Student: The site on this YgiT-type zinc finger protein from Cyanophyceae is mostly helical, with acidic and basic side chains crowded around a few nonpolar ones. How can an antibody suit both charges at once?

Tutor: Each swap has to be judged against its neighbours. Every structure and effect on binding here is a computed best guess, not a measurement.

Student: The target is: MLPIDKCVVCNGNLLETNVTEIIKGGGNTATLKVKALVCQNCGERFYHADTIRRFETIKLKLEKQETQDLIPVGQSFEVA

The starting antibody Fv is: VH: QVQLQESGGGLVNLGGSMTLSCVASGFKLSYYEMSWVRQTPEKTLELVAAIGAASGQKYYPDTLKGRVTISRDNAKKTLYLQMSSLNFEDTALYYCARDNSDGEYIEYWGQGTTVTVSS VL: DIELTQSPPSLPVSLGDQVSISCRSSQSLVGELGDNYLHWYLQKPGQSPKLVIYKASNRASGVPDRFSGSGSGTDFTLKISRVAAEDLGLYFCSQSVQILWTFGSGTKLEIK

Structure prediction before any mutation:
Amino acid sequence: MLPIDKCVVCNGNLLETNVTEIIKGGGNTATLKVKALVCQNCGERFYHADTIRRFETIKLKLEKQETQDLIPVGQSFEVA
Amino acid sequence: QVQLQESGGGLVNLGGSMTLSCVASGFKLSYYEMSWVRQTPEKTLELVAAIGAASGQKYYPDTLKGRVTISRDNAKKTLYLQMSSLNFEDTALYYCARDNSDGEYIEYWGQGTTVTVSS
Amino acid sequence: DIELTQSPPSLPVSLGDQVSISCRSSQSLVGELGDNYLHWYLQKPGQSPKLVIYKASNRASGVPDRFSGSGSGTDFTLKISRVAAEDLGLYFCSQSVQILWTFGSGTKLEIK
Repeated sequence: MLPIDKCVVCNGNLLETNVTEIIKGGGNTATLKVKALVCQNCGERFYHADTIRRFETIKLKLEKQETQDLIPVGQSFEVA
Repeated sequence: QVQLQESGGGLVNLGGSMTLSCVASGFKLSYYEMSWVRQTPEKTLELVAAIGAASGQKYYPDTLKGRVTISRDNAKKTLYLQMSSLNFEDTALYYCARDNSDGEYIEYWGQGTTVTVSS
Repeated sequence: DIELTQSPPSLPVSLGDQVSISCRSSQSLVGELGDNYLHWYLQKPGQSPKLVIYKASNRASGVPDRFSGSGSGTDFTLKISRVAAEDLGLYFCSQSVQILWTFGSGTKLEIK
């Protein structure tokens, strides 16, 4: 459990659920499913510290172009 | 070889301000979470501030929010701690610290720089 | 804040003794990913702290195998099987299960 009882933004109730997060870096995008506490009033998402550290690690790997352990899932396009 | 060298400590008047510096070598400062941890005269260790690697997100204890600021200059390989409204409880040995690559624990500590608050 | 209670605060020993240092947490130190985020540091006299054990039971690089860590959840132990002179100093436990890390009050390992 996170050390918070209520949403720190709006004081709403929190529900633990799986969410998909998008991490961007180095011209790449990665997605992962993680547990979050989601405010039922405003939708704000809250994470355990080790989950936040995981996001930081993934972002740093993307910045360094270290993507060999990632599964390609599709293409992205820049609109001219 | 990882090295962390703090400076900027010394004697400061009650209510004053000061900035501590930590020069890092042997690693890229932008790749690691960094922190300032102080040791009181009673030998108690306290986190003062932390800064994330990729995000640069800054974290402070509630008791210090509003009067401390952590920052870094990656080009100069230097971490900073700015403190204002100093009181006697800020007298301590201040360490610069580097986490392991996953940000899970302190892997390296600097030598420390002493701040003494007097009236 | 998570409080870490170390016992004993002072531990007089003879060289060669087997000793244990306790760290108890006011809250579970198990993270969402399943790790125990409890770490041990040694501050030798006149020196900065150095990592000894990370994530409850893993020895840091260069730490002799006479050091071992155990425990999970709220109750953790550091053991030294044969205390050597270089093991003397101030031991701290620390938690990183929360963003804002806290430290135990310390255990001083010293010669009788």

Numbering is sequential along each chain. H: marks the heavy chain and L: the light; target residues have no prefix.

The first variant takes H:serine 55 to glycine, H:aspartate 102 to lysine, H:glutamate 104 to aspartate and L:alanine 60 to phenylalanine. In that order, the old residues hydrogen-bond to Glu56, hydrogen-bond to Thr57, graze Arg53 and make no lasting contact.

Tutor: The modelled interface deteriorates sharply, with no reliable pose. Glycine lacks serine's hydroxyl and lysine may repel Arg53, but the causes cannot be separated.

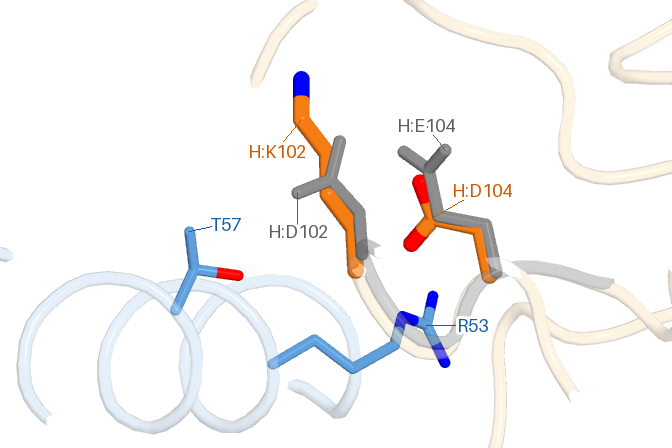
H:Asp102 to lysine and H:Glu104 to aspartate, overlaid on the earlier pose near Arg53 and Thr57, with old side chains gray, new ones orange and target residues blue. Throughout, dashed lines are the polar contacts of just the one model drawn; only those that persist from model to model count as bonds in the text.

Student: What about H:tyrosine 31 to aspartate, L:leucine 33 to aspartate and L:valine 97 to alanine? The tyrosine rests on Leu60 and Lys64, the leucine packs and backbone-bonds with Asp50, and the valine brushes Ala49.

Tutor: It deteriorates, and the antibody's placement becomes uncertain. An acid beside Asp50 is one plausible cause.

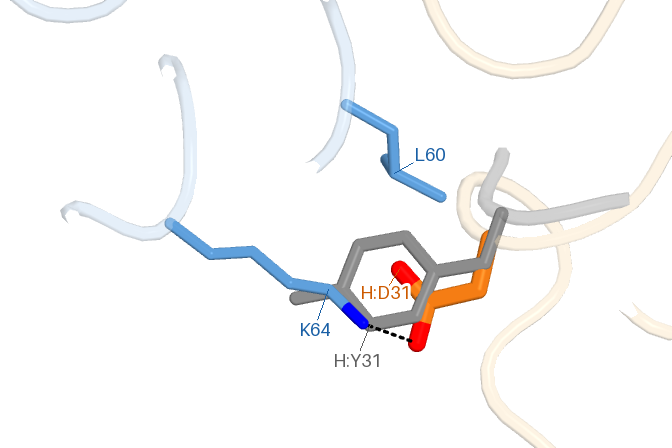
H:Tyr31 to aspartate, with Leu60 and Lys64.

Student: Next come H:serine 55 to asparagine, H:glycine 103 to glutamine and L:glutamate 32 to asparagine. The serine bonds to Glu56 and the glycine has a backbone bond with Arg53. The glutamate, though near Glu16, salt-bridges Lys35 and hydrogen-bonds with His48 and Asp50.

Tutor: A large deterioration follows, without a trustworthy pose. Neutral asparagine cannot salt-bridge Lys35, and glutamine may crowd the glycine's space.

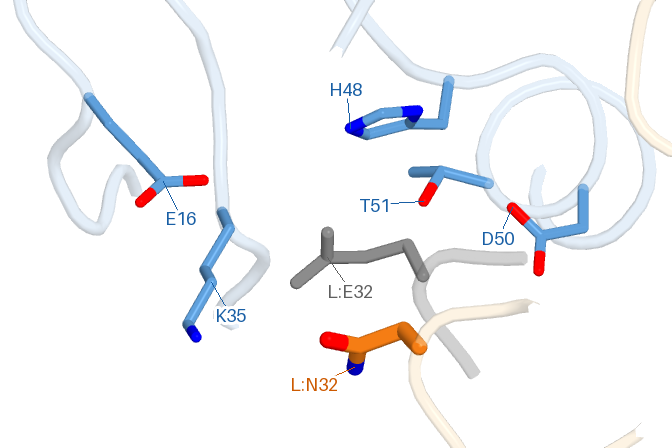
L:Glu32 to asparagine, overlaid on the earlier pose near Lys35, His48 and Asp50.

Student: Consider H:alanine 54 to glycine, H:serine 101 to valine, L:serine 96 to aspartate and L:glutamine 98 to valine. The alanine packs on Lys59 and backbone-bonds with Glu56, while L:Ser96 backbone-bonds with Arg53. H:Ser101 skims Thr57, and the glutamine skims Pro3, Ala49 and Arg53.

Tutor: The modelled interface deteriorates badly, leaving no dependable contacts to read. Glycine might loosen the loop facing Glu56.

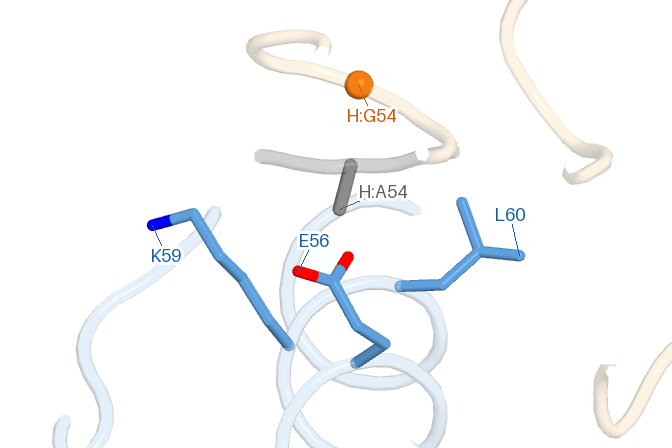
H:Ala54 to glycine, overlaid on the earlier pose near Glu56, Lys59 and Leu60.

Student: And H:serine 55 to arginine, L:leucine 33 to alanine, L:serine 96 to glycine and L:isoleucine 99 to valine? The old residues meet Glu56, Asp50, Arg53 and Ala49, respectively.

Tutor: It deteriorates steeply, and no pose is credible. Arginine could complement Glu56 but sits near Lys59 too, and the smaller light-chain residues probably sacrifice packing.

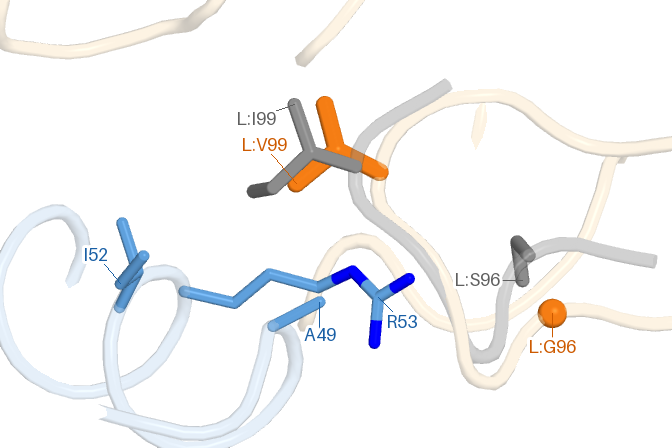
L:Ile99 to valine and L:Ser96 to glycine, with Ala49, Ile52 and Arg53.

Student: Suppose we take H:alanine 54 to threonine, H:serine 55 to proline and L:glutamate 32 to tyrosine. The first two hold Glu56, and the third pairs with Lys35.

Tutor: The deterioration is severe, with placement unresolved. Proline has neither a hydroxyl nor a backbone NH to offer Glu56, and tyrosine gives up the charge facing Lys35.

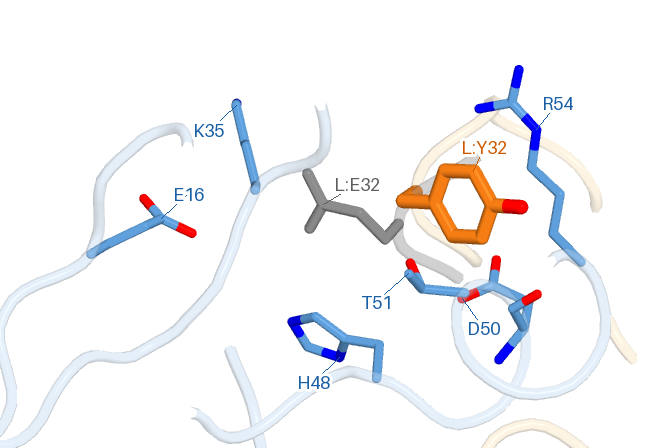
L:Glu32 to tyrosine, overlaid on the earlier pose near Lys35, His48 and Asp50.

Student: How about H:glycine 52 to leucine and L:isoleucine 99 to leucine? The glycine has no steady contact, and the isoleucine lies against Ala49.

Tutor: The modelled interface improves, and this becomes the baseline. H:Leu52 packs against Glu56, while L:Leu99 keeps the Ala49 contact. Even a charged side chain has a nonpolar stem, so covering it may help, though neither swap is isolated.

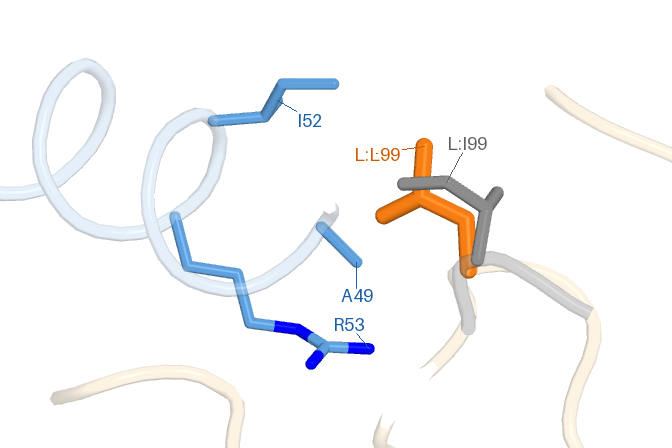
L:Ile99 to leucine, with Ala49, Ile52 and Arg53.

Student: From there, take H:tyrosine 31 to aspartate, H:serine 55 to threonine and H:aspartate 102 to lysine. The tyrosine now rests on Lys64, the serine bonds to Glu56, and the aspartate grazes Arg53 and Thr57.

Tutor: It deteriorates heavily, with no convincing pose. Lysine near Arg53 is again a suspect, but only a suspect.

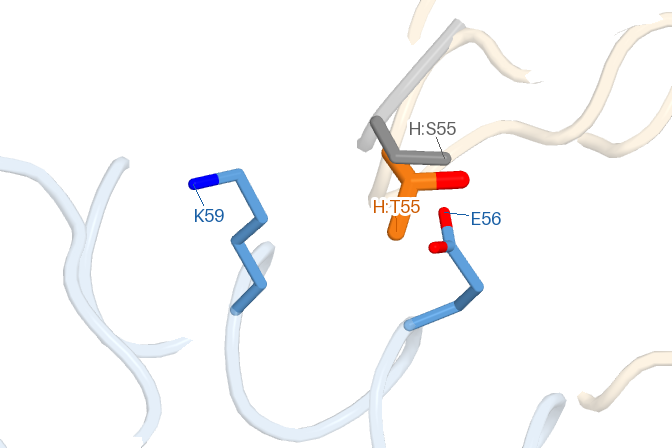
H:Ser55 to threonine, overlaid on the earlier pose near Glu56 and Lys59.

Student: What of H:leucine 52 to glycine and L:leucine 99 to phenylalanine? Those leucines cover Glu56 and Ala49.

Tutor: The modelled interface deteriorates. Phenylalanine reaches Ile52 as well as Ala49, but glycine leaves Glu56. The lost packing may outweigh the gain, or the ring may fit awkwardly.

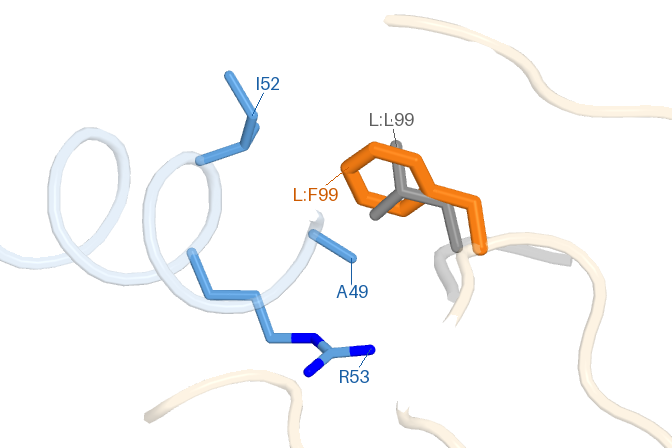
L:Leu99 to phenylalanine, with Ala49, Ile52 and Arg53.

Student: Another variant takes H:tyrosine 31 to aspartate, L:glutamate 32 to aspartate, L:leucine 33 to aspartate and L:serine 96 to threonine. These currently meet Lys64, Lys35 and His48, Asp50, and Arg53.

Tutor: It deteriorates greatly. H:Asp31 salt-bridges Lys64, L:Asp32 retains Lys35 and His48, and L:Thr96 keeps its backbone bond. However, both new light-chain aspartates sit near Asp50, and L:Tyr37 loses its hydrogen bond and packing there. Crowded negative charge is a likely cause.

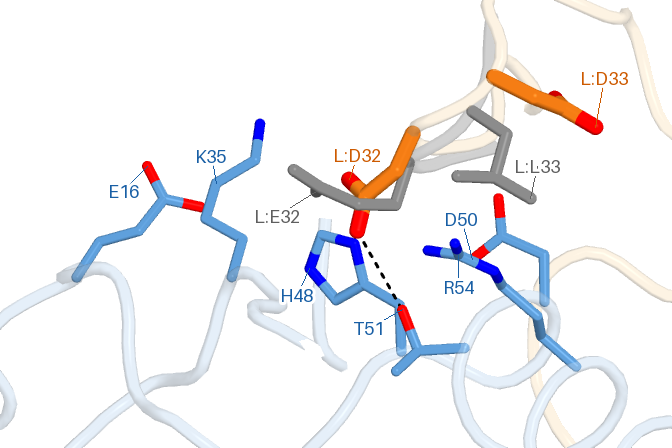
L:Glu32 and L:Leu33 to aspartate, with Lys35, His48 and Asp50.

Student: Then H:glutamate 33 to tryptophan, H:alanine 53 to asparagine and L:leucine 99 to aspartate? The first two lightly touch Arg53 and Glu56, and the leucine packs on Ala49.

Tutor: The modelled interface deteriorates drastically, and the pose is unreliable. Aspartate probably suits the nonpolar Ala49 patch poorly, and tryptophan removes an acid near Arg53.

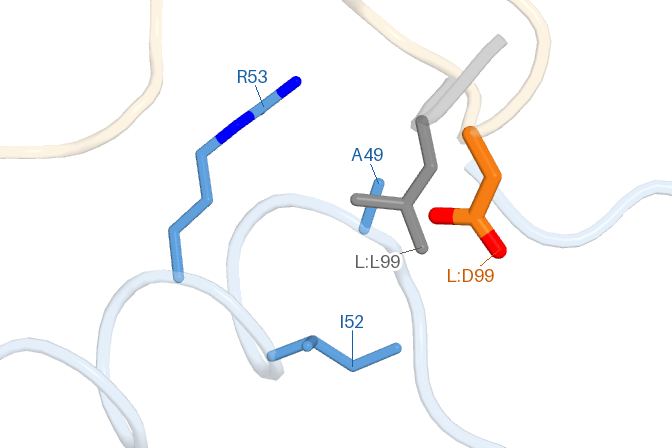
L:Leu99 to aspartate, with Ala49, Ile52 and Arg53.

Student: Now take H:alanine 53 to proline, H:serine 55 to threonine, L:glutamate 32 to aspartate and L:tryptophan 101 to proline. The alanine brushes Glu56, the serine bonds to it, the glutamate engages Lys35 and His48, and the tryptophan skims Arg53.

Tutor: It improves, so all four swaps enter the baseline. H:Pro53 packs on Glu56 and Leu60. H:Thr55 keeps serine's hydrogen bonds and adds packing on Glu56 and Lys59, and L:Leu99 reaches Ile52. L:Asp32 holds His48 but loses the Lys35 bridge here and sits near Asp50, while L:Pro101 makes no steady contact. Snugger packing along the helix may explain the gain.

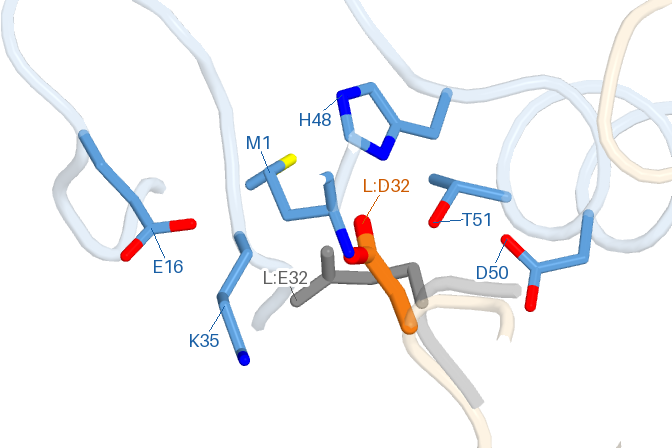
L:Glu32 to aspartate, with Glu16, Lys35, His48 and Asp50.

Student: What happens with H:tyrosine 31 to valine, H:aspartate 102 to glutamate and L:leucine 33 to alanine? The tyrosine covers Lys64, the aspartate grazes Arg53 and Thr57, and the leucine sits on Asp50.

Tutor: The modelled interface deteriorates. Valine merely brushes Leu60, alanine hardly reaches Asp50, and glutamate adds no contact. Both shortened side chains seem to give up useful surface.

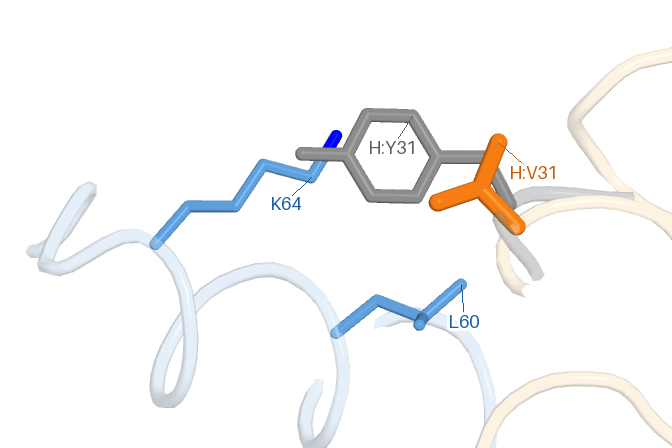
H:Tyr31 to valine, with Leu60 and Lys64.

Student: And H:leucine 52 to arginine, L:aspartate 32 to phenylalanine and L:tyrosine 37 to aspartate? The leucine packs on Glu56, the aspartate bonds to His48, and the tyrosine packs and bonds with Asp50.

Tutor: There is a major deterioration, with no settled pose. Phenylalanine's ring cannot replace the hydrogen bond to His48, and aspartate would confront Asp50 with like charge.

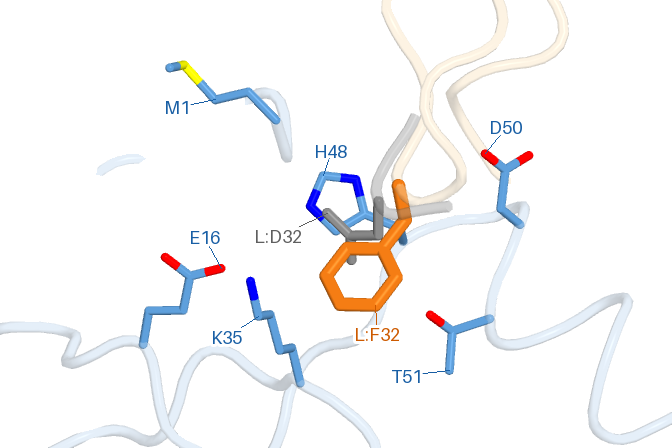
L:Asp32 to phenylalanine, overlaid on the earlier pose near Lys35, His48 and Asp50.

Student: Consider H:tyrosine 31 to alanine and H:glycine 103 to proline. The tyrosine lies on Lys64, and the glycine backbone-bonds with Arg53.

Tutor: It deteriorates. Alanine only skims Leu60, and proline makes no lasting contact. L:Leu99 gains packing on Arg53, but L:Gln98 loses a backbone bond it had formed there. Proline's rigid ring may disturb the arrangement around that arginine.

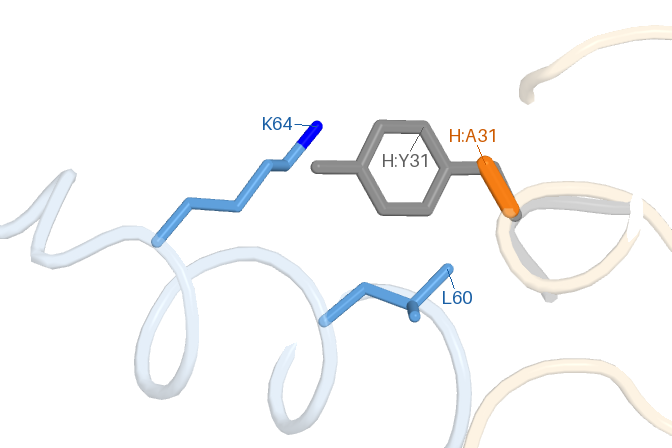
H:Tyr31 to alanine, with Leu60 and Lys64.

Student: How about H:tyrosine 31 to aspartate, L:valine 97 to alanine and L:glutamine 98 to glutamate? They respectively cover Lys64, brush Ala49 and backbone-bond with Arg53.

Tutor: The modelled interface improves, giving a new baseline. H:Asp31 salt-bridges Lys64, while L:Ala97 and L:Glu98 keep their predecessors' contacts. L:Leu33 gains packing on Arg54, and L:Leu99 on Arg53. Acids near basic residues plausibly help. The earlier losses with H:Asp31 may reflect its companions, L:Asp33 or H:Lys102.

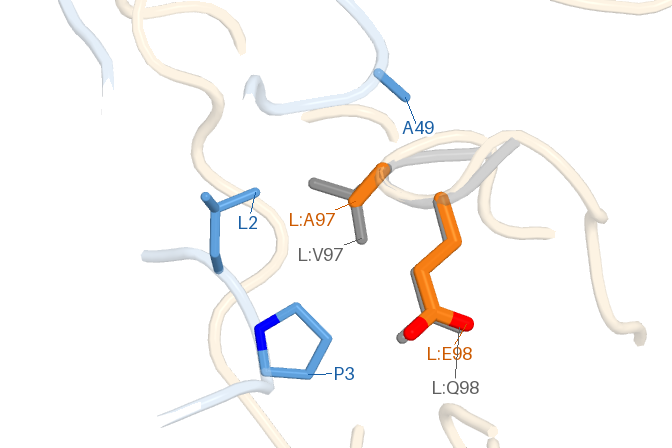
L:Gln98 to glutamate and L:Val97 to alanine, with Leu2, Pro3 and Ala49.

Student: What about H:threonine 55 to serine and L:leucine 33 to aspartate? The threonine bonds to Glu56 and packs on it and Lys59; the leucine covers Asp50 and Arg54.

Tutor: It deteriorates. Serine keeps the hydrogen bonds without the packing, and aspartate puts like charge by Asp50. L:Asp32 gains a bond to Thr51, but L:Tyr37 loses its bond to Asp50. Arg53 loses its packing with L:Leu99 and a salt bridge the baseline makes through H:Glu33. Repulsion and thinner packing could both contribute.

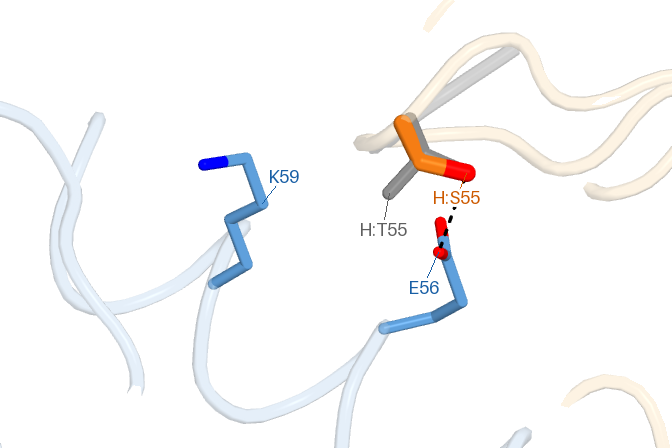
H:Thr55 to serine, with Glu56 and Lys59.

Student: And H:proline 53 to asparagine, H:aspartate 102 to leucine and L:aspartate 32 to histidine? The proline packs on Glu56 and Leu60, H:Asp102 grazes Arg53 and Thr57, and L:Asp32 bonds to His48 and, in this baseline, bridges to Lys35.

Tutor: The modelled interface deteriorates sharply, with no believable pose. Removing acids near Lys35 and Arg53 may hurt, as may losing proline's packing.

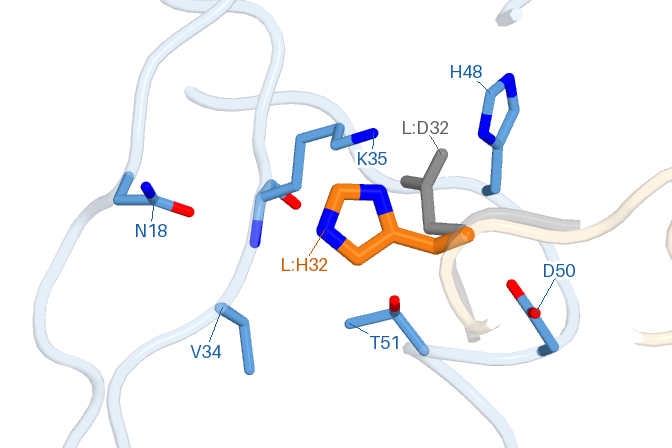
L:Asp32 to histidine, overlaid on the earlier pose near Lys35, His48 and Asp50.

Student: Which design comes out best overall?

Tutor: The baseline that gained H:Asp31, L:Ala97 and L:Glu98. It also carries H:Leu52, H:Pro53, H:Thr55, L:Asp32, L:Leu99 and L:Pro101, and its confidently modelled interface improves greatly on the start.

Its sequence is: VH: QVQLQESGGGLVNLGGSMTLSCVASGFKLSDYEMSWVRQTPEKTLELVAAILPATGQKYYPDTLKGRVTISRDNAKKTLYLQMSSLNFEDTALYYCARDNSDGEYIEYWGQGTTVTVSS VL: DIELTQSPPSLPVSLGDQVSISCRSSQSLVGDLGDNYLHWYLQKPGQSPKLVIYKASNRASGVPDRFSGSGSGTDFTLKISRVAAEDLGLYFCSQSAELLPTFGSGTKLEIK

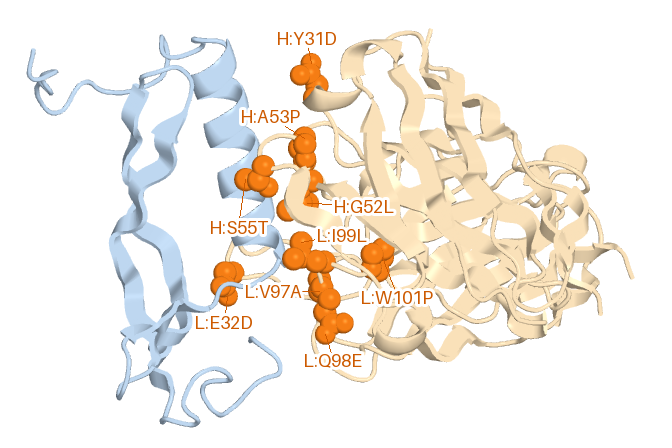
The whole final complex, with the target pale blue, the binder pale orange and side chains that differ from the start as orange spheres.

Student: So what does this target want?

Tutor: The predictions favor acids placed opposite its basic residues: H:Asp31 at Lys64, H:Glu33 at Arg53, and L:Asp32 at Lys35 and His48. Arg53 also takes backbone bonds from H:Gly103, L:Ser96 and L:Glu98.

At the target's acids, they favor neutral packing and hydrogen bonds. H:Leu52, H:Pro53, H:Ala54 and H:Thr55 surround Glu56, with threonine supplying both a hydroxyl and a methyl. L:Leu33 and L:Tyr37 cover Asp50, while nonpolar L:Leu99 fits against Ala49 and Ile52.

They disfavor further acids beside Asp50, lysine at H:102, losing the acid at L:32, replacing H:Gly103 and shrinking the packing residues. Since the swaps always come in groups, each single-position preference remains an inference.